Target, a DUF35 domain-containing protein: MKSRVPFRQGLFEEADGEGTLLGARCRQCGQIIFPRRETCLNCLGKDLEPVRLSRHGQLYSYTIVHMPSEHFPPPYAIGWIELAEGIRVFSQIRGWQESPLKTGRDMRLTIEKLWEEADREVTGYVFRPAGKGGAG

Starting binder: GKRRTYLVFLHPSDKPGTFIATLIDEYLEVLEVKTIKPKSKSVEFRGGRVFPFPSKKLSEHSSLVRVVLDDN

Modelled complex:
């Protein structure tokens, strides 16, 4: 059984089969940011606390990429997801071939295998269209 | 060292003619974002003039992707 490792530490956590993005809230101005940074992007303050972000959002914009990237063969979808915290998160989008994308559509976070290496699976966050009629 | 990055243009459907120029790395993580307003045919980005793909046929389904080498 291959071990599962995140593509980058500190961006998300996975517990009980659920994923959660790890952001930060500035204690000076209240701005929430993702990814976590040492400096607030709104007021330049340096006093930030960790926060867990919503696992659902709405598709703000997307595109289908037809050029290969380092790890992802085309076609693949990417875009911006608007979360309840009033921020947008950029993400790969999956499930779009089975369930067509439309801006404003409800989206859900999942942690999935992004690619494989010889001795490990590399995982990361993606967003998928929120399920219809399912347990989701 | 230099690394491969990608400049992608995305349209929000609620702002016709607006593009979100998004520079991403090999993990699809955002490095830089710039909004291109309506009536602009191009935007200055990283010292060059970049012309987004302006076709309404492609506005929601594909975008111009440009490989950019970055020293980050």
């Amino acid at each position: 059984m291959k071990s599962r490792v995140p593509f980058r530490q500190g961006l998300f956590e996975e517990a009980d089969g659920e994923g959660t993005l790890l952001g930060a809230r500035c204690r000076q101005c209240g701005q929430i940011i993702f990814p976590r940074r040492e400096t607030c992007l709104n007021c330049l303050g340096k006093d930030l606390e960790p926060v867990r972000l919503s696992r659902h959002g709405q598709l703000y914009s997307y595109t289908i990429v037809h050029m290969p990237s380092e790890h992802f063969p085309p076609p693949y979808a990417i875009g911006w997801i608007e979360l309840a915290e009033g921020i947008r998160v950029f993400s790969q989008i999956r499930g779009w071939q089975e369930s067509p994308l439309k801006t404003g559509r409800d989206m859900r976070l999942t942690i999935e295998k992004l690619w494989e290496e010889a001795d490990r699976e590399v995982t990361g966050y993606v967003f998928r269209p929120a399920g219809k009629g399912g347990a989701g | 060292g230099k690394r491969r990055t990608y400049l992608v243009f995305l349209h929000p459907s609620d702002k016709p003619g607006t593009f979100i120029a998004t520079l991403i790395d090999e993990y699809l993580e955002v490095l830089e974002v710039k909004t291109i307003k309506p009536k602009s045919k191009s935007v200055e980005f990283r010292g060059g003039r970049v012309f987004p793909f302006p076709s309404k046929k492609l506005s929601e389904h594909s975008s111009l992707v440009r490989v950019v080498l970055d020293d980050n």

Every structure and binding outcome here is computed, not measured.

## Candidate 1

Binder E29 touches target F7, salt-bridges to R8 and hydrogen-bonds to Y125. Does E29Y favour binding or disfavour it?

Prediction: Favours it, and the mutation is kept. Y29 lies against target R8 and L11. The binder shifts, bringing its F9 onto target S61, Y62 and T63 and its R3 away from the like-charged target R8. This repositioning may matter more than the tyrosine's own contacts.

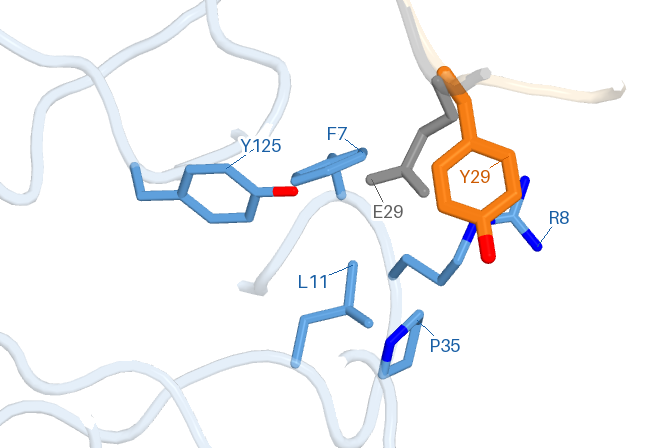
E29Y near target F7, R8 and L11, with the old side chain gray, the new one orange and target residues blue. The close-ups each come from a single predicted structure, whose polar contacts are dashed; the text follows the consensus of the predictions, so the two can differ.

## Candidate 2

Binder S13 grazes target Y60, and binder R66 grazes target M67 and P68. What's S13R+R66K likely to do to binding?

Prediction: Likely diminish it greatly. No reliable pose emerges, and such faint original contacts do not explain why.

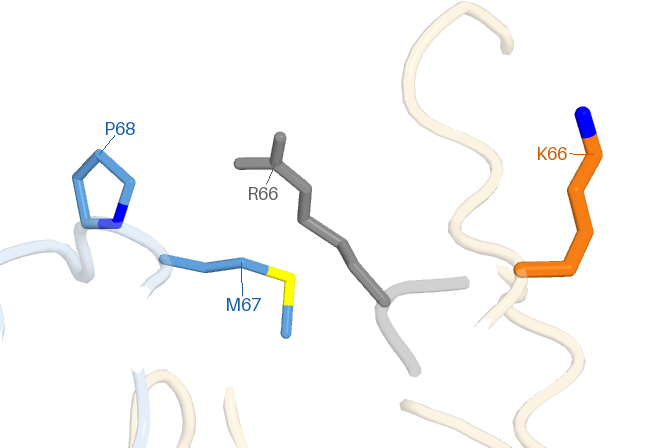
R66K overlaid on the earlier pose, near target M67 and P68.

## Candidate 3

Binder L28 nestles among target F72, Y76, I78 and Q92. Does the L28Y variant gain or lose affinity compared with the best design so far?

Prediction: It loses affinity. Y28 hydrogen-bonds to target Y76 but gives up Q92, suggesting that the smaller leucine fits better.

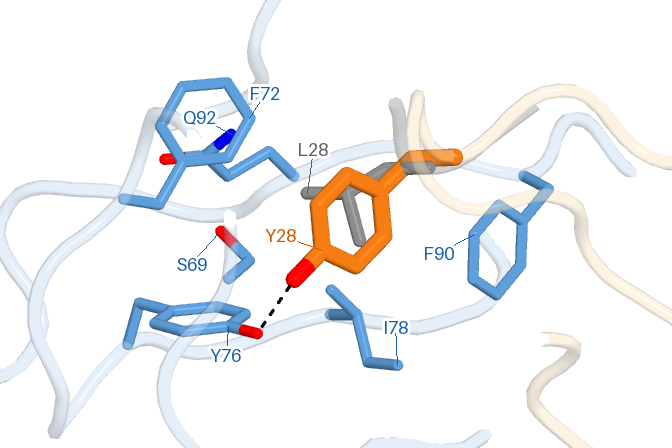
L28Y among target F72, Y76, I78 and Q92.

## Candidate 4

Binder D14 hydrogen-bonds to target Y60 and salt-bridges to R88. Binder I24 and V30 touch target F90, with V30 also reaching W80. Does D14L+I24N+V30D weaken binding?

Prediction: Yes, severely. The binder cannot be placed with confidence. Losing the salt bridge and putting polar groups against aromatic rings could both contribute.

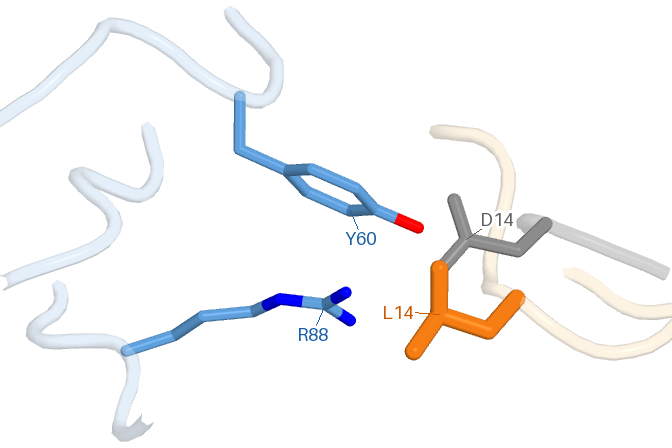
D14L overlaid on the earlier pose, near target Y60 and R88.

## Candidate 5

Binder F9 touches target S61, Y62, T63, W80 and F90, while binder L64 touches target V65 and M67. Does F9Y+L64V favour binding or disfavour it?

Prediction: Favours it, and both mutations are kept. Y9 adds contacts with target I78 and G79 and hydrogen-bonds to S61 and the Y62 backbone. V64 loses target M67. The new hydroxyl plausibly helps, though neither mutation is tested alone.

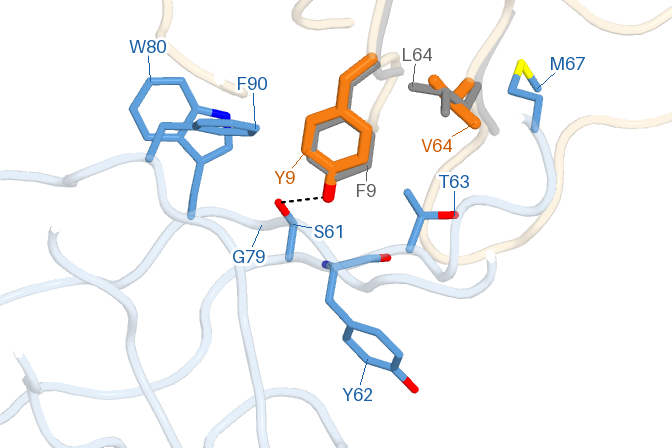
F9Y+L64V near target S61, Y62, M67 and W80.

## Candidate 6

Binder Y9 hydrogen-bonds to target S61 and Y62, and binder R66 to the target's P68 backbone. What's Y9F+R66A likely to do to binding?

Prediction: Likely diminish it sharply, leaving no dependable pose. Neither new side chain can hydrogen-bond. Earlier designs tolerate F9, so its return is probably not the whole explanation.

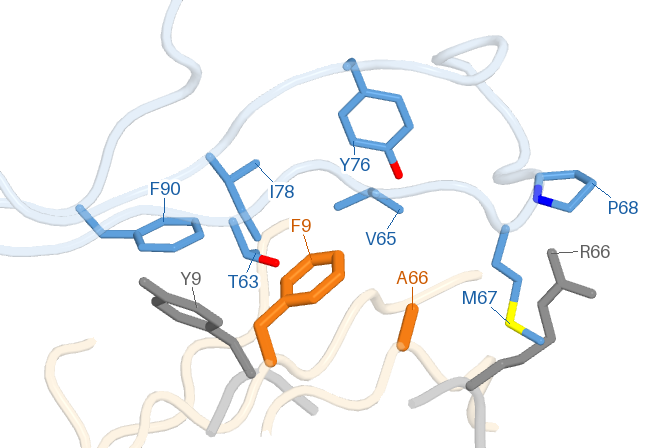
Y9F+R66A near target T63, M67, P68 and I78.

## Candidate 7

Binder E26 touches target E70, binder Y27 touches target F7, H71 and W115, and binder H61 has no lasting contact. Does E26T+Y27N+H61W gain or lose affinity?

Prediction: Neither; affinity is roughly conserved, and the mutations are not kept. T26 hydrogen-bonds to target E70, N27 retains only W115, and W61 stays free. Gains and losses may cancel.

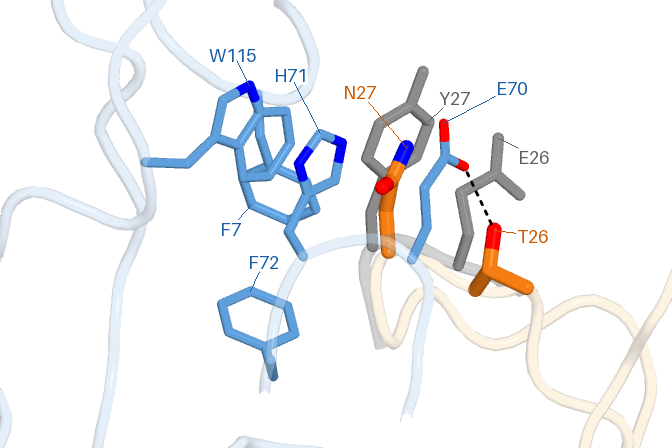
E26T+Y27N near target F7, E70, H71 and W115.

## Candidate 8

Binder I24, E26 and R66 meet target F90, E70 and the P68 backbone, respectively. Does I24Y+E26N+R66Y weaken binding?

Prediction: Yes, greatly. The pose becomes uncertain. Either tyrosine might crowd its site, but the effects cannot be separated.

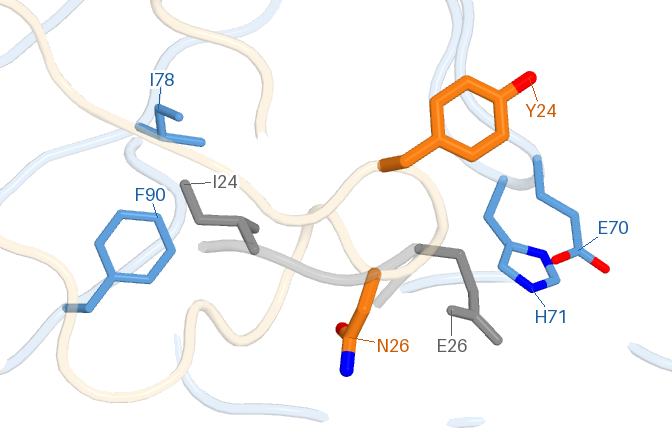
I24Y+E26N near target E70, H71, I78 and F90.

## Candidate 9

Binder Y9 hydrogen-bonds to target S61 and Y62, binder Y29 touches target F7, R8 and L11, and binder F53 has no regular target partner. Does Y9W+Y29E+F53Y favour binding or disfavour it?

Prediction: Disfavours it. W9 keeps the packing but loses the hydrogen bonds, a plausible cost. E29 regains its salt bridge to target R8, Y53 stays free, and binder H11, T22 and S62 lose contacts.

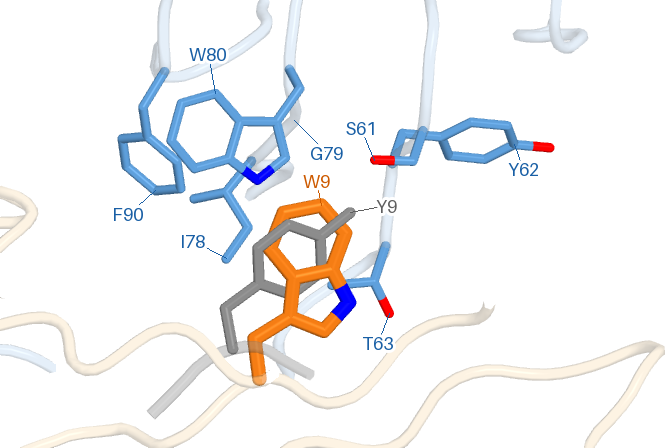
Y9W among target S61, Y62, W80 and F90.

## Candidate 10

Binder T22 and V33 both rest against target W80. What's T22I+V33W likely to do to binding?

Prediction: Likely diminish it drastically. No trustworthy pose remains, perhaps because there is little room for extra bulk beside W80.

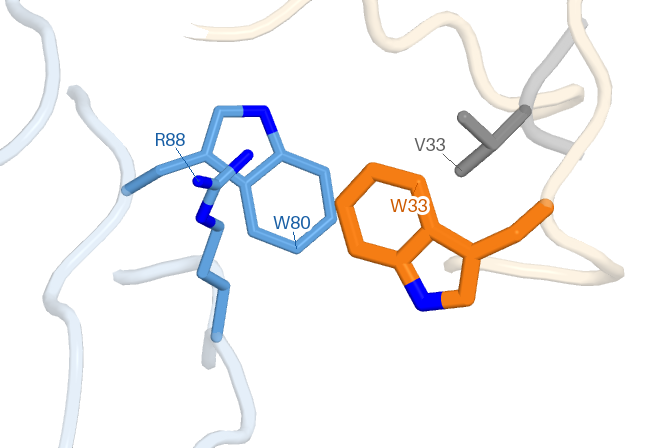
V33W overlaid on the earlier pose, near target W80 and R88.

## Candidate 11

Binder Y9 spans the target strands bearing S61, W80 and F90. Binder Y29 touches target F7, R8 and L11, and binder V33 touches target W80. Does Y9M+Y29E+V33E gain or lose affinity?

Prediction: It loses a great deal. M9 retains only target Y62, I78 and W80, without hydrogen bonds. E29 salt-bridges to target R8, and E33 scarcely reaches W80. Poorer packing across the strands is a likely cause.

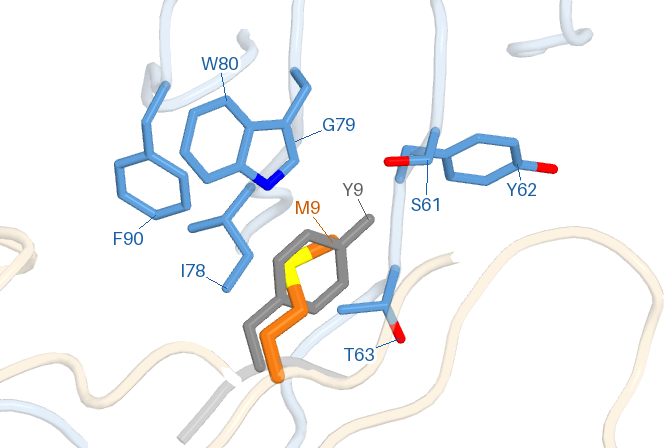
Y9M among target S61, Y62, I78 and W80.

## Candidate 12

Binder T5 has no persistent contact, binder Y27 touches target F7, H71 and W115, and binder R66 hydrogen-bonds to the target's P68 backbone. Does T5P+Y27N+R66K weaken binding?

Prediction: No, it strengthens it, and all three are kept. N27 hydrogen-bonds to target H71 and still touches W115. K66 keeps the bond to target P68 and lies against M67. Either may help, as might P5 indirectly, despite remaining free of the target. This also makes S13R the likelier problem in candidate 2.

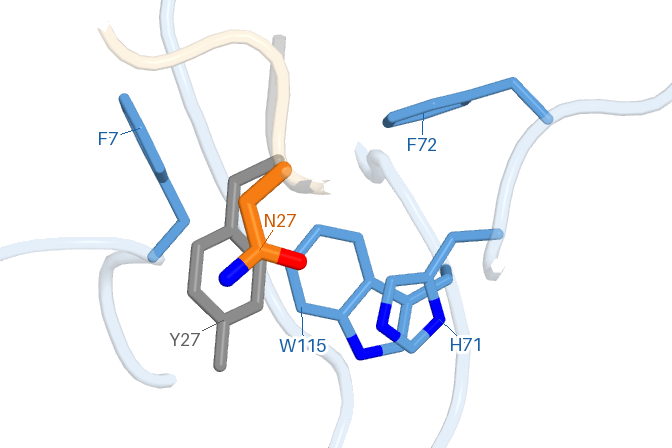
Y27N near target F7, H71, F72 and W115.

## Candidate 13

Binder D14 engages target Y60 and R88, binder I24 touches target F90, and binder N27 meets target H71 and W115. Does D14N+I24L+N27G favour binding or disfavour it?

Prediction: Strongly disfavours it, with no convincing pose. Losing the charge that pairs with target R88 may matter, as may reshaping position 24 or removing the side chain at 27.

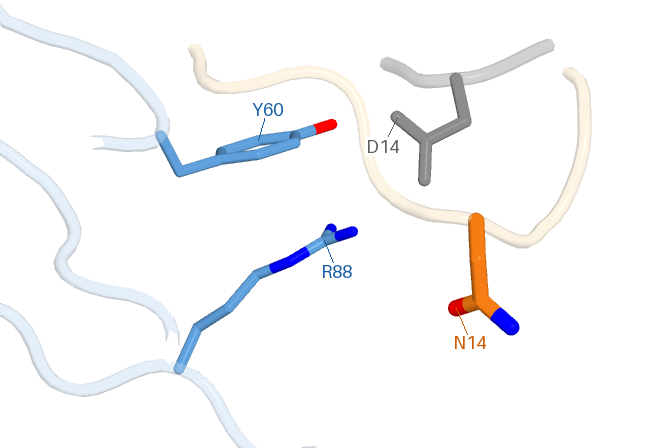
D14N overlaid on the earlier pose, near target Y60 and R88.

## Candidate 14

Binder Y29 touches target F7, R8 and L11 and now hydrogen-bonds to R8. Binder H61 has no stable contact. What's Y29E+H61G likely to do to binding?

Prediction: Likely nothing, and neither mutation is kept. E29 touches target F7 and salt-bridges to R8, while G61 stays free. With the other contacts established, charge pairing may substitute for the ring.

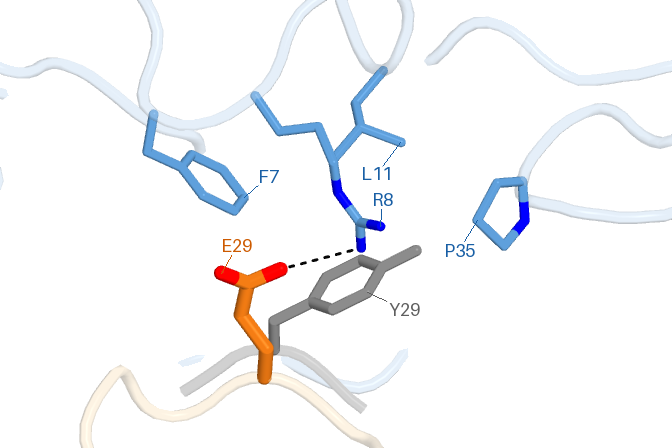
Y29E near target F7, R8 and L11.

## Candidate 15

Neither binder P54 nor D70 consistently touches the target. Does P54K+D70K gain or lose affinity compared with the best design so far?

Prediction: Neither; affinity is about the same, and the pair is dropped. The lysines do not engage the target either, which probably explains the result.

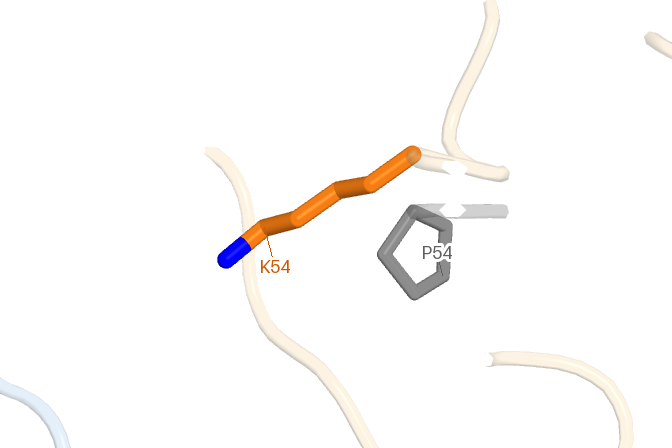
P54K, with no target residue close enough to draw.

## Candidate 16

Binder L7 and K66 touch target M67, with K66 also hydrogen-bonding to the P68 backbone. Binder S13 brushes target Y60. Does L7Y+S13M+K66W weaken binding?

Prediction: Yes, severely. The binder has no clear placement. Larger rings may crowd target M67, or position 13 may need a small residue, as candidate 2 also suggests.

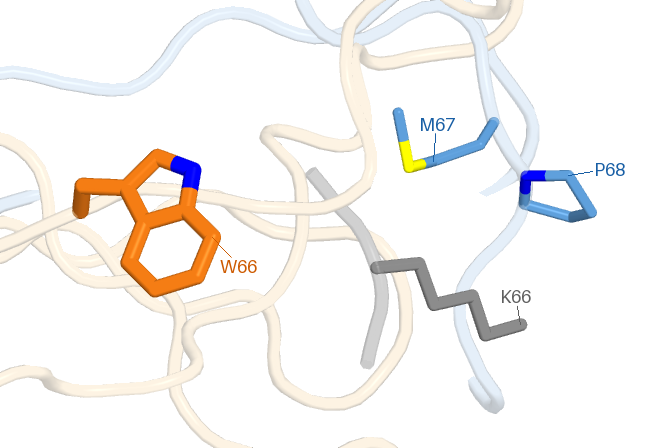
K66W overlaid on the earlier pose, near target M67 and P68.

## What the target wants

The best design overall is candidate 12, carrying T5P+F9Y+Y27N+E29Y+L64V+R66K. Its interface is confidently modelled, and it is predicted to bind far better than the start.

Final binder: GKRRPYLVYLHPSDKPGTFIATLIDENLYVLEVKTIKPKSKSVEFRGGRVFPFPSKKLSEHSSVVKVVLDDN

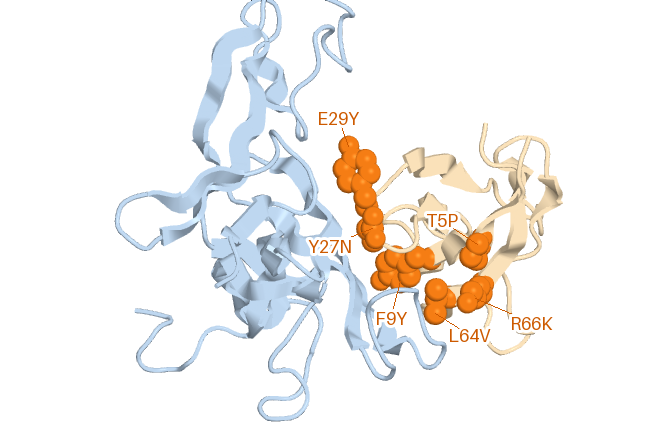
The final complex, with the target pale blue, the binder pale orange and side chains that differ from the start as orange spheres.

The predictions favour tyrosine at binder position 9, packing across the target's strands while hydrogen-bonding to S61 and the Y62 backbone. Around it they favour modest, mostly nonpolar binder side chains: T22 and V33 against target W80, I24 and V30 against target F90, and L28 among target F72, Y76 and I78.

Polar contacts complete the modelled interface: binder D14 with target Y60 and R88, binder N27 with target H71, and binder K66 with the target's P68 backbone. At binder position 29, tyrosine helps early, though glutamate appears workable later.

The predictions argue directly against tyrosine at binder position 28. From combined mutations only, they also discourage replacing Y9 or I24, removing D14's charge, enlarging S13, adding rings beside target M67, and putting bulk or negative charge against target W80.